Student: The target is the growth inhibitor PemK from Sphingomonas: MKRGDVVIAAARGQFTGKPRPYVVVQGDWTLELAATVTLCPITTDLFGIGRVRVPVAAAPGTGLQADSEVEIDRITTLRRSNVAQVVGALPDTVMRRINRSLKNWLDL

The starting antibody Fv is: VH: EVQLQQSGAELVRAGSSVKMSCKASGYTFTRGYMNWVKQRPGQGLEWIGYIAPRNESTKYNEKFKGKTTLTVDKSSSTAYMQLRSLTSEDSAVYFCARLGSEDAFFSFEYWGQGTTLTVSS VL: DISMTQGTSSLSARLGDRVTISCRASQDINKLLNWYQQKPDGTVSLLIYYAKFLSSGVPSRFSGSGSGTDYSLTISTLEQEDIATYFCQQGYSLPPTFGGGTKLEIK

The predicted pose of the binder on its target:
């Protein structure tokens, strides 16, 4: 599991959310040691507002079947054990846009 | 509360075209994907394609390219499927179906009631 | 295209029986497998997504399992309203493809 991977994950406990895709946004060096992983959800519920959404084209390497959006404003941290599988990875071009959007969202 | 209401049954002659509709309610029409699925009597289901109402982009099953055209009318929250050059092979029930939001499983969470098409010689 | 095979096209069972319906993919689909119920009136609904998760409102007597190429749908205690045809569908790659269906009847 690396930064930029598309993973299927679900929350447990009081949150009975549907398993869904996320992109890993946590730095690689921390992923081996951490009990948790920081992610942004991916959705086919297209909002189209570029400040909080990053578009992702569907492609075989992404693990996505329909064009989607990364929800920057819904960045979250889950237990590593809640990650069911890696299904693909986002291209570097998309990850650079995610980086810019995260910086802007978090005022860094 | 998502509802997909499809147009009524069609009886049409071979060689002609037909256009059927799927009216959506209970969600923001431009924030999703509308799919179409074919079911011939006594047979399985076949995915035809999808359309994104936001930008009208489409993706078709190769089997149905040239046969079908998917369109939308955003002002009425209605998706349309046109079938051309009809043959007896096109006689089927046609469903519209919406992907569940926040879903990479390509699952069809909401289905219309189906439109029966009968193609006569 | 990934072909989906349901080995049994028709099943008869008694009320209260445990029923299992099989589905096989022509390649590994990484649990990206959904199940649908089509009632006799033609109404289609999603039962199970991601191999094992129940769609909203689906009774707990339904369950799904499997991985790789082999999947199953189980009804633990068959009820009259479960008379339907059941379809599996892979969501792993375009085009999404369906199994041929298994028609379930009460005997």
């Amino acid at each position: 599991m690396k930064r930029g991977d598309v993973v299927i994950a679900a929350a447990r406990g009081q949150f009975t959310g549907k398993p869904r895709p996320y992109v890993v946004v946590q730095g690689d060096w921390t992923l081996e040691l951490a009990a948790t992983v920081t992610l942004c959800p991916i959705t086919t519920d297209l909002f189209g507002i570029g400040r909080v959404r990053v578009p992702v084209a569907a492609a075989p390497g992404t693990g996505l079947q329909a064009d989607s959006e990364v929800e920057i404003d819904r960045i979250t941290t889950l237990r590593r054990s809640n990650v069911a599988q890696v299904v693909g990875a986002l291209p570097d071009t998309v990850m650079r846009r995610i980086n810019r959007s995260l910086k802007n969202w978090l005022d860094l | 509360e998502v509802q997909l209401q499809q147009s009524g049954a069609e009886l049409v002659r071979a060689g002609s075209s037909v256009k059927m509709s799927c009216k959506a309610s209970g969600y923001t029409f431009t924030r999703g994907y509308m799919n179409w699925v074919k079911q011939r009597p006594g047979q399985g289901l076949e995915w035809i394609g999808y359309i994104a109402p936001r930008n009208e982009s489409t993706k078709y099953n190769e089997k149905f390219k040239g046969k079908t055209t998917l369109t939308v009318d955003k002002s009425s929250s209605t998706a349309y499927m046109q079938l051309r050059s009809l043959t007896s092979e096109d006689s089927a029930v046609y469903f519209c179906a919406r992907l569940g939001s926040e879903d990479a499983f390509f699952s069809f969470e909401y289905w219309g009631q189906g439109t029966t098409l009968t193609v006569s010689s | 295209d990934i072909s989906m095979t349901q080995g049994t096209s028709s099943l008869s069972a008694r009320l209260g029986d445990r029923v299992t319906i099989s589905c096989r993919a022509s390649q590994d689909i990484n649990k990206l497998l959904n199940w649908y119920q089509q009632k006799p009136d033609g109404t289609v609904s999603l039962l199970i997504y991601y191999a094992k998760f129940l769609s909203s409102g689906v009774p707990s007597r339904f369950s799904g399992s499997g991985s790789g190429t082999d999947y199953s749908l189980t009804i633990s205690t068959l009820e009259q309203e479960d008379i339907a045809t059941y379809f599996c569908q892979q969501g792993y790659s375009l085009p999404p493809t369906f199994g041929g269906g298994t028609k379930l009847e009460i005997k």

Tutor: Every structure and binding outcome here is predicted by computation rather than measured.

Student: Numbering each chain sequentially, what does F to Y at position L:53 do?

Tutor: Predicted affinity is about the same, so the start remains the baseline. Either ring rests against target P19. Elsewhere, H:F105 loses contact with target R20, and L:G91 loses a backbone hydrogen bond to target Q65.

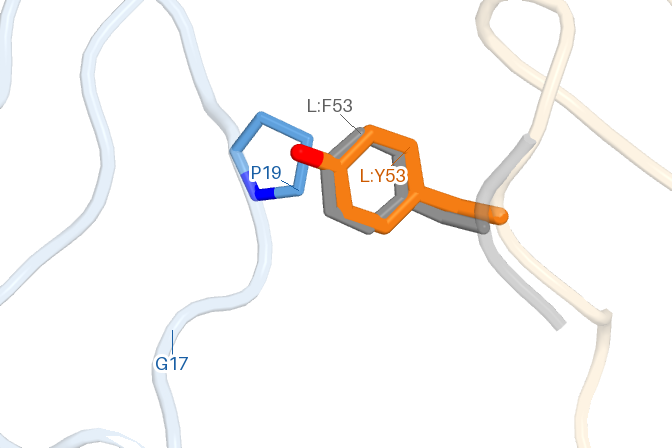
F to Y at position L:53 is shown near target G17 and P19, with the old side chain gray, the new one orange and target residues blue. Here and below, any dashes link polar atoms that lie close in one sampled model; only those that persist from model to model count as bonds in the text.

Student: What about G to H at position H:32, L to I at H:99, S to Y at H:101 and L to Y at L:94?

Tutor: The predicted effect is strongly negative. In the baseline, H:S101 sits against target D45 and L:L94 against target Q65, while the other two only graze the surface. Three larger side chains may crowd the interface, but there is no reliable pose to confirm that.

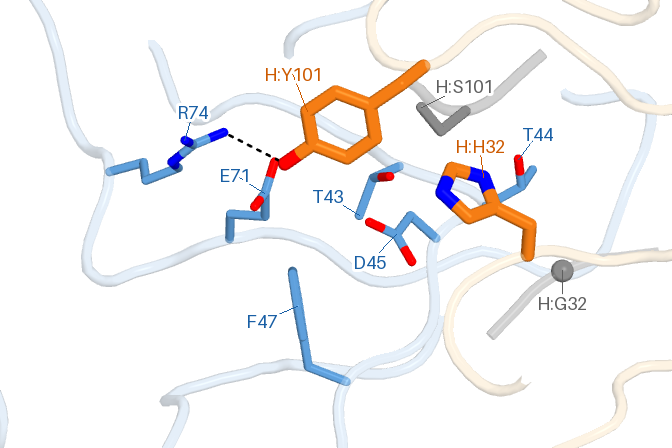
S to Y at position H:101 and G to H at H:32 appear near target T44, D45 and F47.

Student: And N to R at position L:30 with P to A at L:96?

Tutor: Predicted affinity is higher, and this design becomes the baseline. In CDR-L1, L:R30 keeps the backbone hydrogen bond to target Q85, while its longer side chain adds bonds to Q85 and the backbone of target V86. H:Y33 stops packing against target D67, and L:G91 loses its bond to target Q65. Neither residue at L:96 steadily touches the target, so arginine is the likelier contributor, though no design separates the swaps.

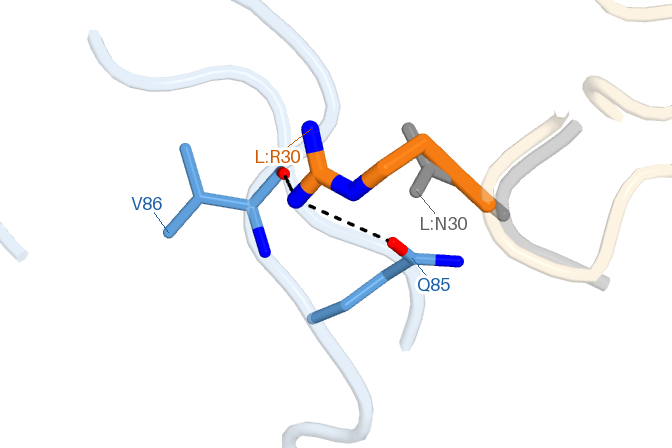
N to R at position L:30 is shown with target Q85 and V86.

Student: How does L to I at position H:99 fare with L to R at L:94?

Tutor: The predicted effect is negative, so both are dropped. H:99 gives up faint contact with target T44 and A66. L:R94 hydrogen bonds to target Q65, which leucine only brushes, and H:A104 gains contact with target I8. These contacts do not explain the decline.

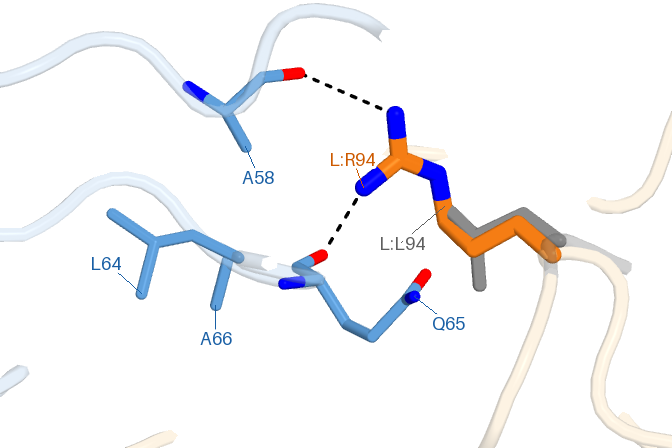
L to R at position L:94 appears beside target L64, Q65 and A66.

Student: What happens with F to Y at position H:105?

Tutor: Predicted affinity hardly moves, and the baseline stays. The CDR-H3 phenylalanine lies against target I8 and P19, whereas tyrosine hydrogen bonds to the P19 backbone. L:Y49 also loses its contact with target P19. The polar gain may simply offset the lost packing.

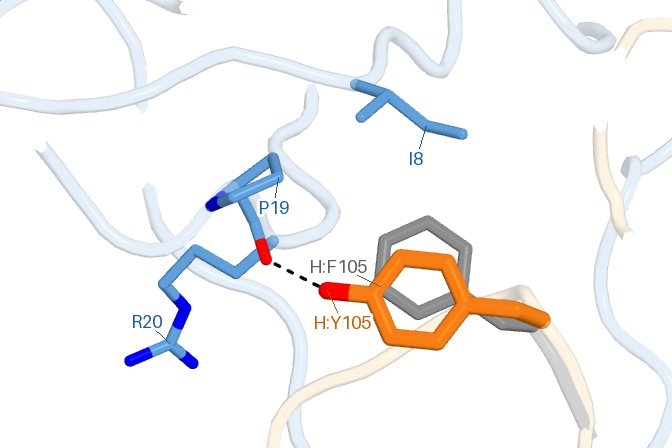
F to Y at position H:105 is drawn with target I8, P19 and R20.

Student: Suppose we combine Y to F at position H:50, R to E at H:54, S to R at H:101 and Y to G at L:50?

Tutor: Predicted affinity is far lower, with no dependable pose. In the baseline, H:Y50 hydrogen bonds to the target Q65 backbone, H:R54 touches target L46 and G48, and the H:S101 backbone bonds to target T43 and T44. L:Y50 covers target I8, P19, A84 and Q85. Removing that ring could leave a cavity, but any of the four swaps may share the blame.

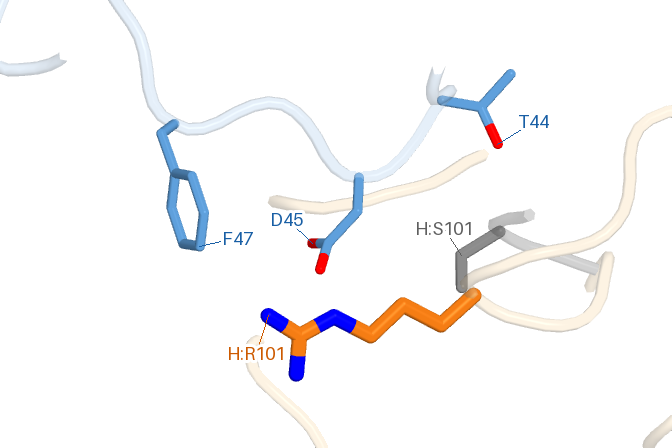
S to R at position H:101 is overlaid on the earlier pose near target T44, D45 and F47.

Student: What does F to Y at position L:53 do on the current baseline?

Tutor: Here the predicted effect is positive, and the swap is carried forward. Both rings at this CDR-L2 position meet target P19, so the contacts offer no explanation. Since the same swap is neutral in the starting design, its value seems to depend on the surrounding sequence.

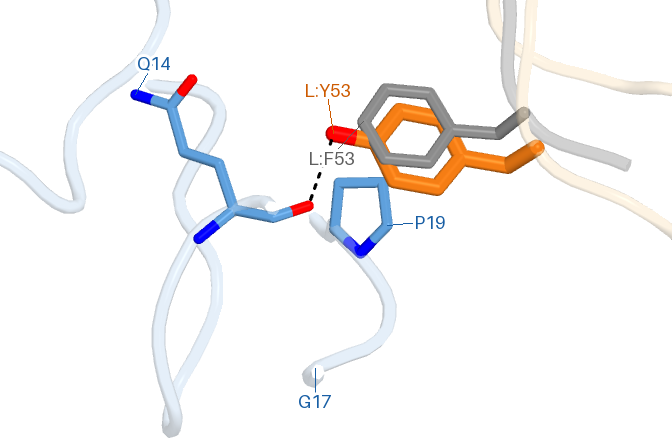
F to Y at position L:53 appears with target Q14, G17 and P19.

Student: How about R to W at position H:31, R to Y at H:54, G to L at H:100 and E to W at H:102?

Tutor: That design has much lower predicted affinity and cannot be placed with confidence. It removes the charges behind two salt bridges, H:R31 with target D45 and H:E102 with target R20. It also alters H:54 beside target G48 and enlarges H:G100, whose backbone bonds to target T44. Bulky neutral groups probably suit this charged patch poorly.

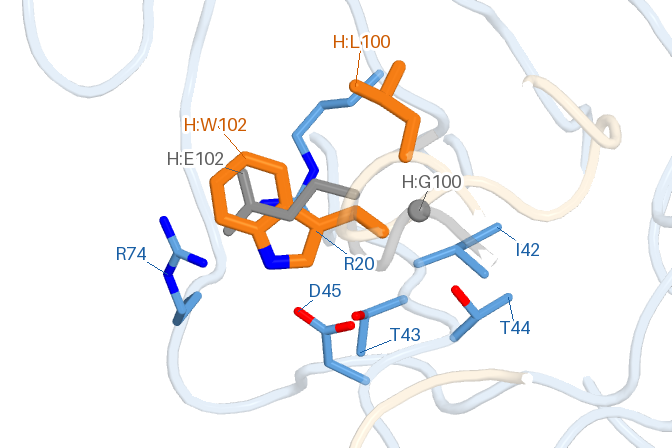
E to W at position H:102 and G to L at H:100 are shown near target R20, T44, D45 and R74.

Student: And L to V at position H:99, S to G at H:101, F to V at H:106 and Y to W at L:50?

Tutor: The predicted effect is sharply negative. The three CDR-H3 swaps shrink side chains resting on target T44, D45 and Q65, respectively. Tryptophan at L:50 adds bulk and lacks the hydroxyl that bonds to target Q85. A poorer fit is plausible, though no trustworthy pose emerges.

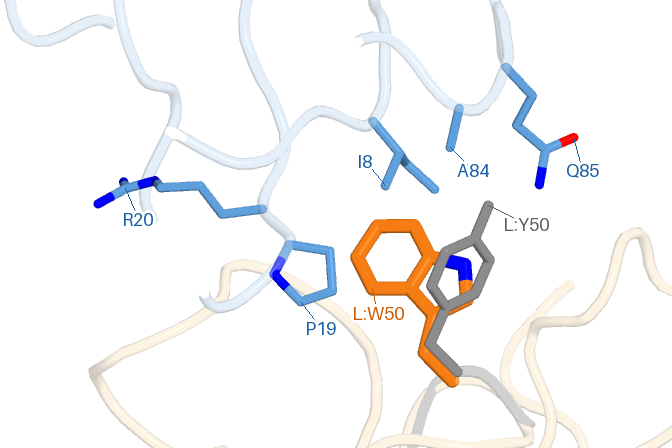
Y to W at position L:50 is overlaid on the earlier pose near target I8, P19, A84 and Q85.

Student: What comes of R to W at position H:54, L to G at H:99, F to I at H:105 and Y to L at L:92?

Tutor: Predicted affinity is far lower, and the binding position is uncertain. The baseline has H:R54 against target G48, H:L99 against target T44, and H:F105 against target I8 and P19. L:Y92 bonds to target Q65 through its backbone, which leucine could also do in principle. Lost packing at H:99 and H:105 is one possible cause.

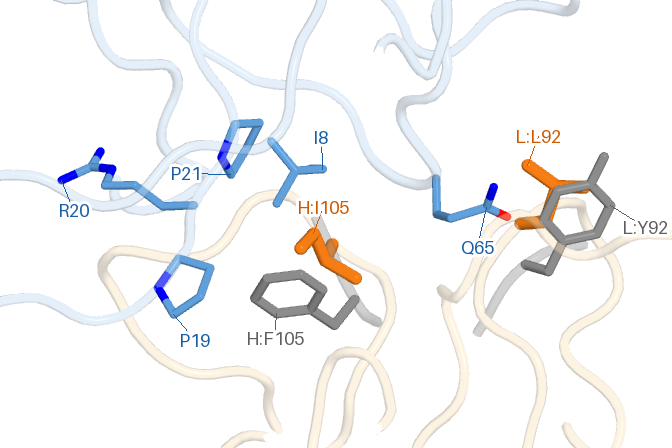
F to I at position H:105 and Y to L at L:92 appear with target I8, P19 and Q65.

Student: What about R to K at position H:31, Y to W at H:33, Y to F at H:50 and R to K at L:30?

Tutor: Their predicted effect is strongly negative, leaving no convincing pose. H:Y33 and H:Y50 hydrogen bond to the backbones of target D67 and Q65, and neither replacement has a hydroxyl. Lysine keeps the charge but may not reproduce arginine's contacts, from H:31 to target D45 or from L:30 to target Q85 and V86. Similar side chains need not be interchangeable, though the individual costs are unknown.

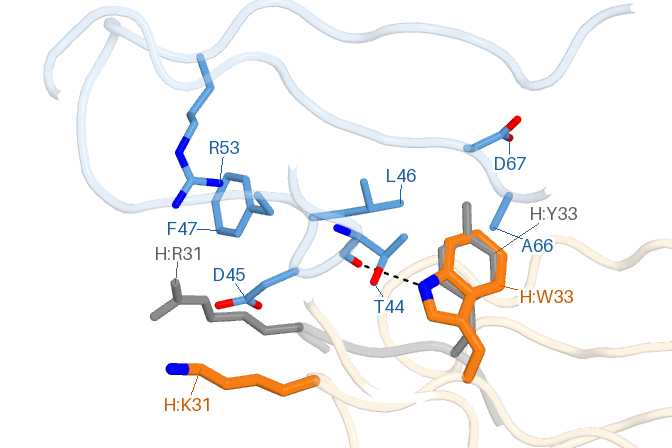
Y to W at position H:33 and R to K at H:31 are drawn near target D45, L46, F47 and D67.

Student: How does S to K at position H:57 fare?

Tutor: The predicted effect is neutral, so serine stays. It has no stable target contact, while lysine reaches from CDR-H2 to form a salt bridge with target D67. The cost of shedding water and fixing a flexible side chain may cancel the attraction.

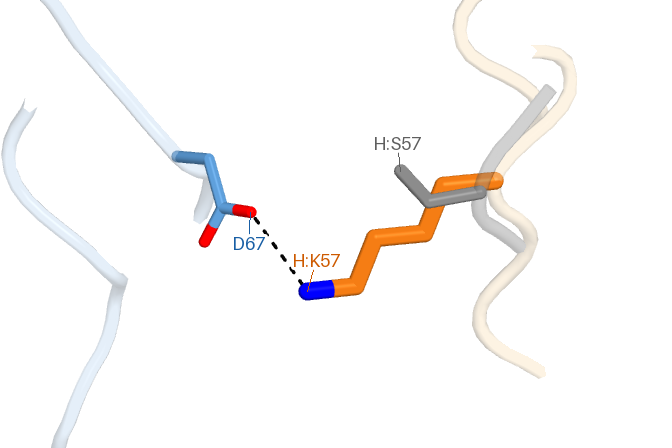
S to K at position H:57 is shown beside target D67.

Student: And G to S at position H:32, A to V at H:52, S to I at H:101 and A to G at H:104?

Tutor: Predicted affinity is much lower, without a reliable pose. In the baseline, H:G32 grazes target T44, H:A52 has no steady contact, and H:A104 touches target P21. Branched isoleucine might disturb the backbone bonds from H:101 to target T43 and T44, but this design does not isolate it.

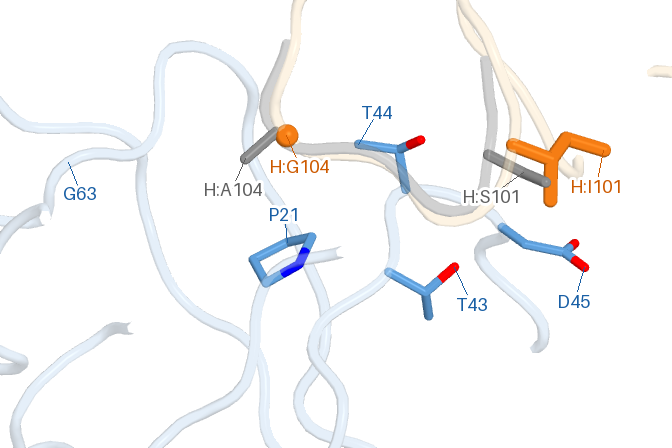
S to I at position H:101 and A to G at H:104 appear near target P21, T43, T44 and D45.

Student: What about A to N at position H:52, S to K at H:101, A to G at H:104 and L to F at L:32?

Tutor: Predicted affinity is higher, and all four join the baseline. H:K101 loses the backbone bonds to target T44 but keeps the one to T43 and adds a salt bridge with D45. L:F32 settles against target I8 and V87, where leucine only skims I8, although L:Y50 loses contact with target A84. H:N52 brushes target L46, and H:G104 only lightly touches target P21 and Q65. Charge pairing and fuller hydrophobic packing plausibly drive the gain, but no single swap can be credited.

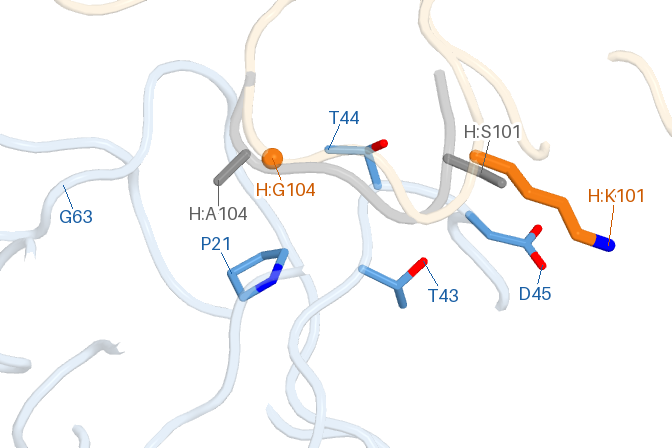
S to K at position H:101 and A to G at H:104 appear near target P21, T43, T44 and D45.

Student: What happens with E to Q at position H:102 and Y to I at L:50?

Tutor: The predicted effect is strongly negative, and the baseline stands. H:E102 forms salt bridges with target R20 and R74, which neutral glutamine cannot. Isoleucine at L:50 lacks both the ring that covers target I8 and P19 and the hydroxyl that bonds to Q85. With no dependable pose, either loss or both could be responsible.

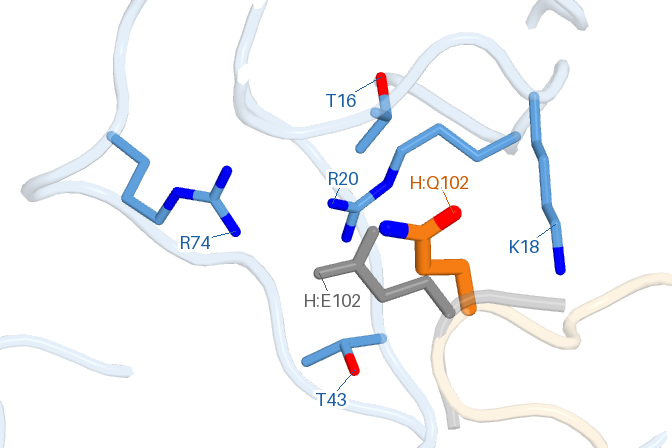
E to Q at position H:102 is shown with target K18, R20 and R74.

Student: Which design is best overall?

Tutor: The current baseline, whose predicted affinity is far higher than the start's and whose interface is confidently modelled. It carries A to N at position H:52, S to K at H:101, A to G at H:104, N to R at L:30, L to F at L:32, F to Y at L:53 and P to A at L:96.

Its sequence is: VH: EVQLQQSGAELVRAGSSVKMSCKASGYTFTRGYMNWVKQRPGQGLEWIGYINPRNESTKYNEKFKGKTTLTVDKSSSTAYMQLRSLTSEDSAVYFCARLGKEDGFFSFEYWGQGTTLTVSS VL: DISMTQGTSSLSARLGDRVTISCRASQDIRKFLNWYQQKPDGTVSLLIYYAKYLSSGVPSRFSGSGSGTDYSLTISTLEQEDIATYFCQQGYSLPATFGGGTKLEIK

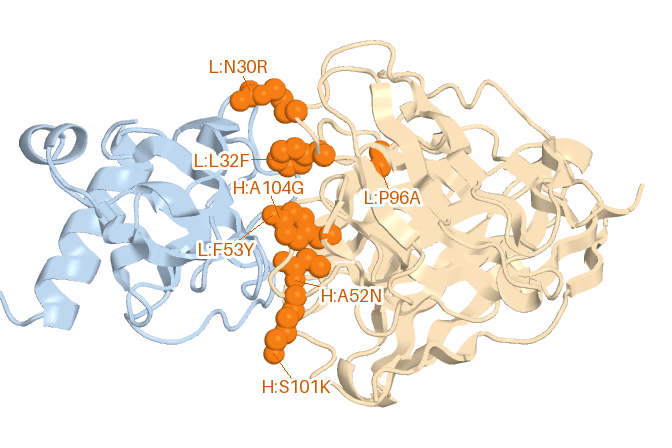
The whole final complex shows the target in pale blue and the binder in pale orange, with side chains that differ from the start as orange spheres.

Student: So what does this target want from a binder?

Tutor: The predictions favor matched charges: positive side chains at H:31 and H:101 for target D45, and glutamate at H:102 for target R20 and R74. They favor aromatic rings at H:105, L:32, L:50 and L:53 over the hydrophobic surface of target I8, P19 and V87. Tyrosines at H:33 and H:50 hydrogen bond to the target backbone at D67 and Q65, while arginine at L:30 reaches target Q85 and V86.

They disfavor combinations that strip those charges, rings or hydroxyls, notably replacing H:E102 and L:Y50 together. Every design altering H:L99 also has lower predicted affinity, though always alongside other swaps. An extra polar contact, as at H:57 or H:105, is not by itself enough to raise predicted affinity.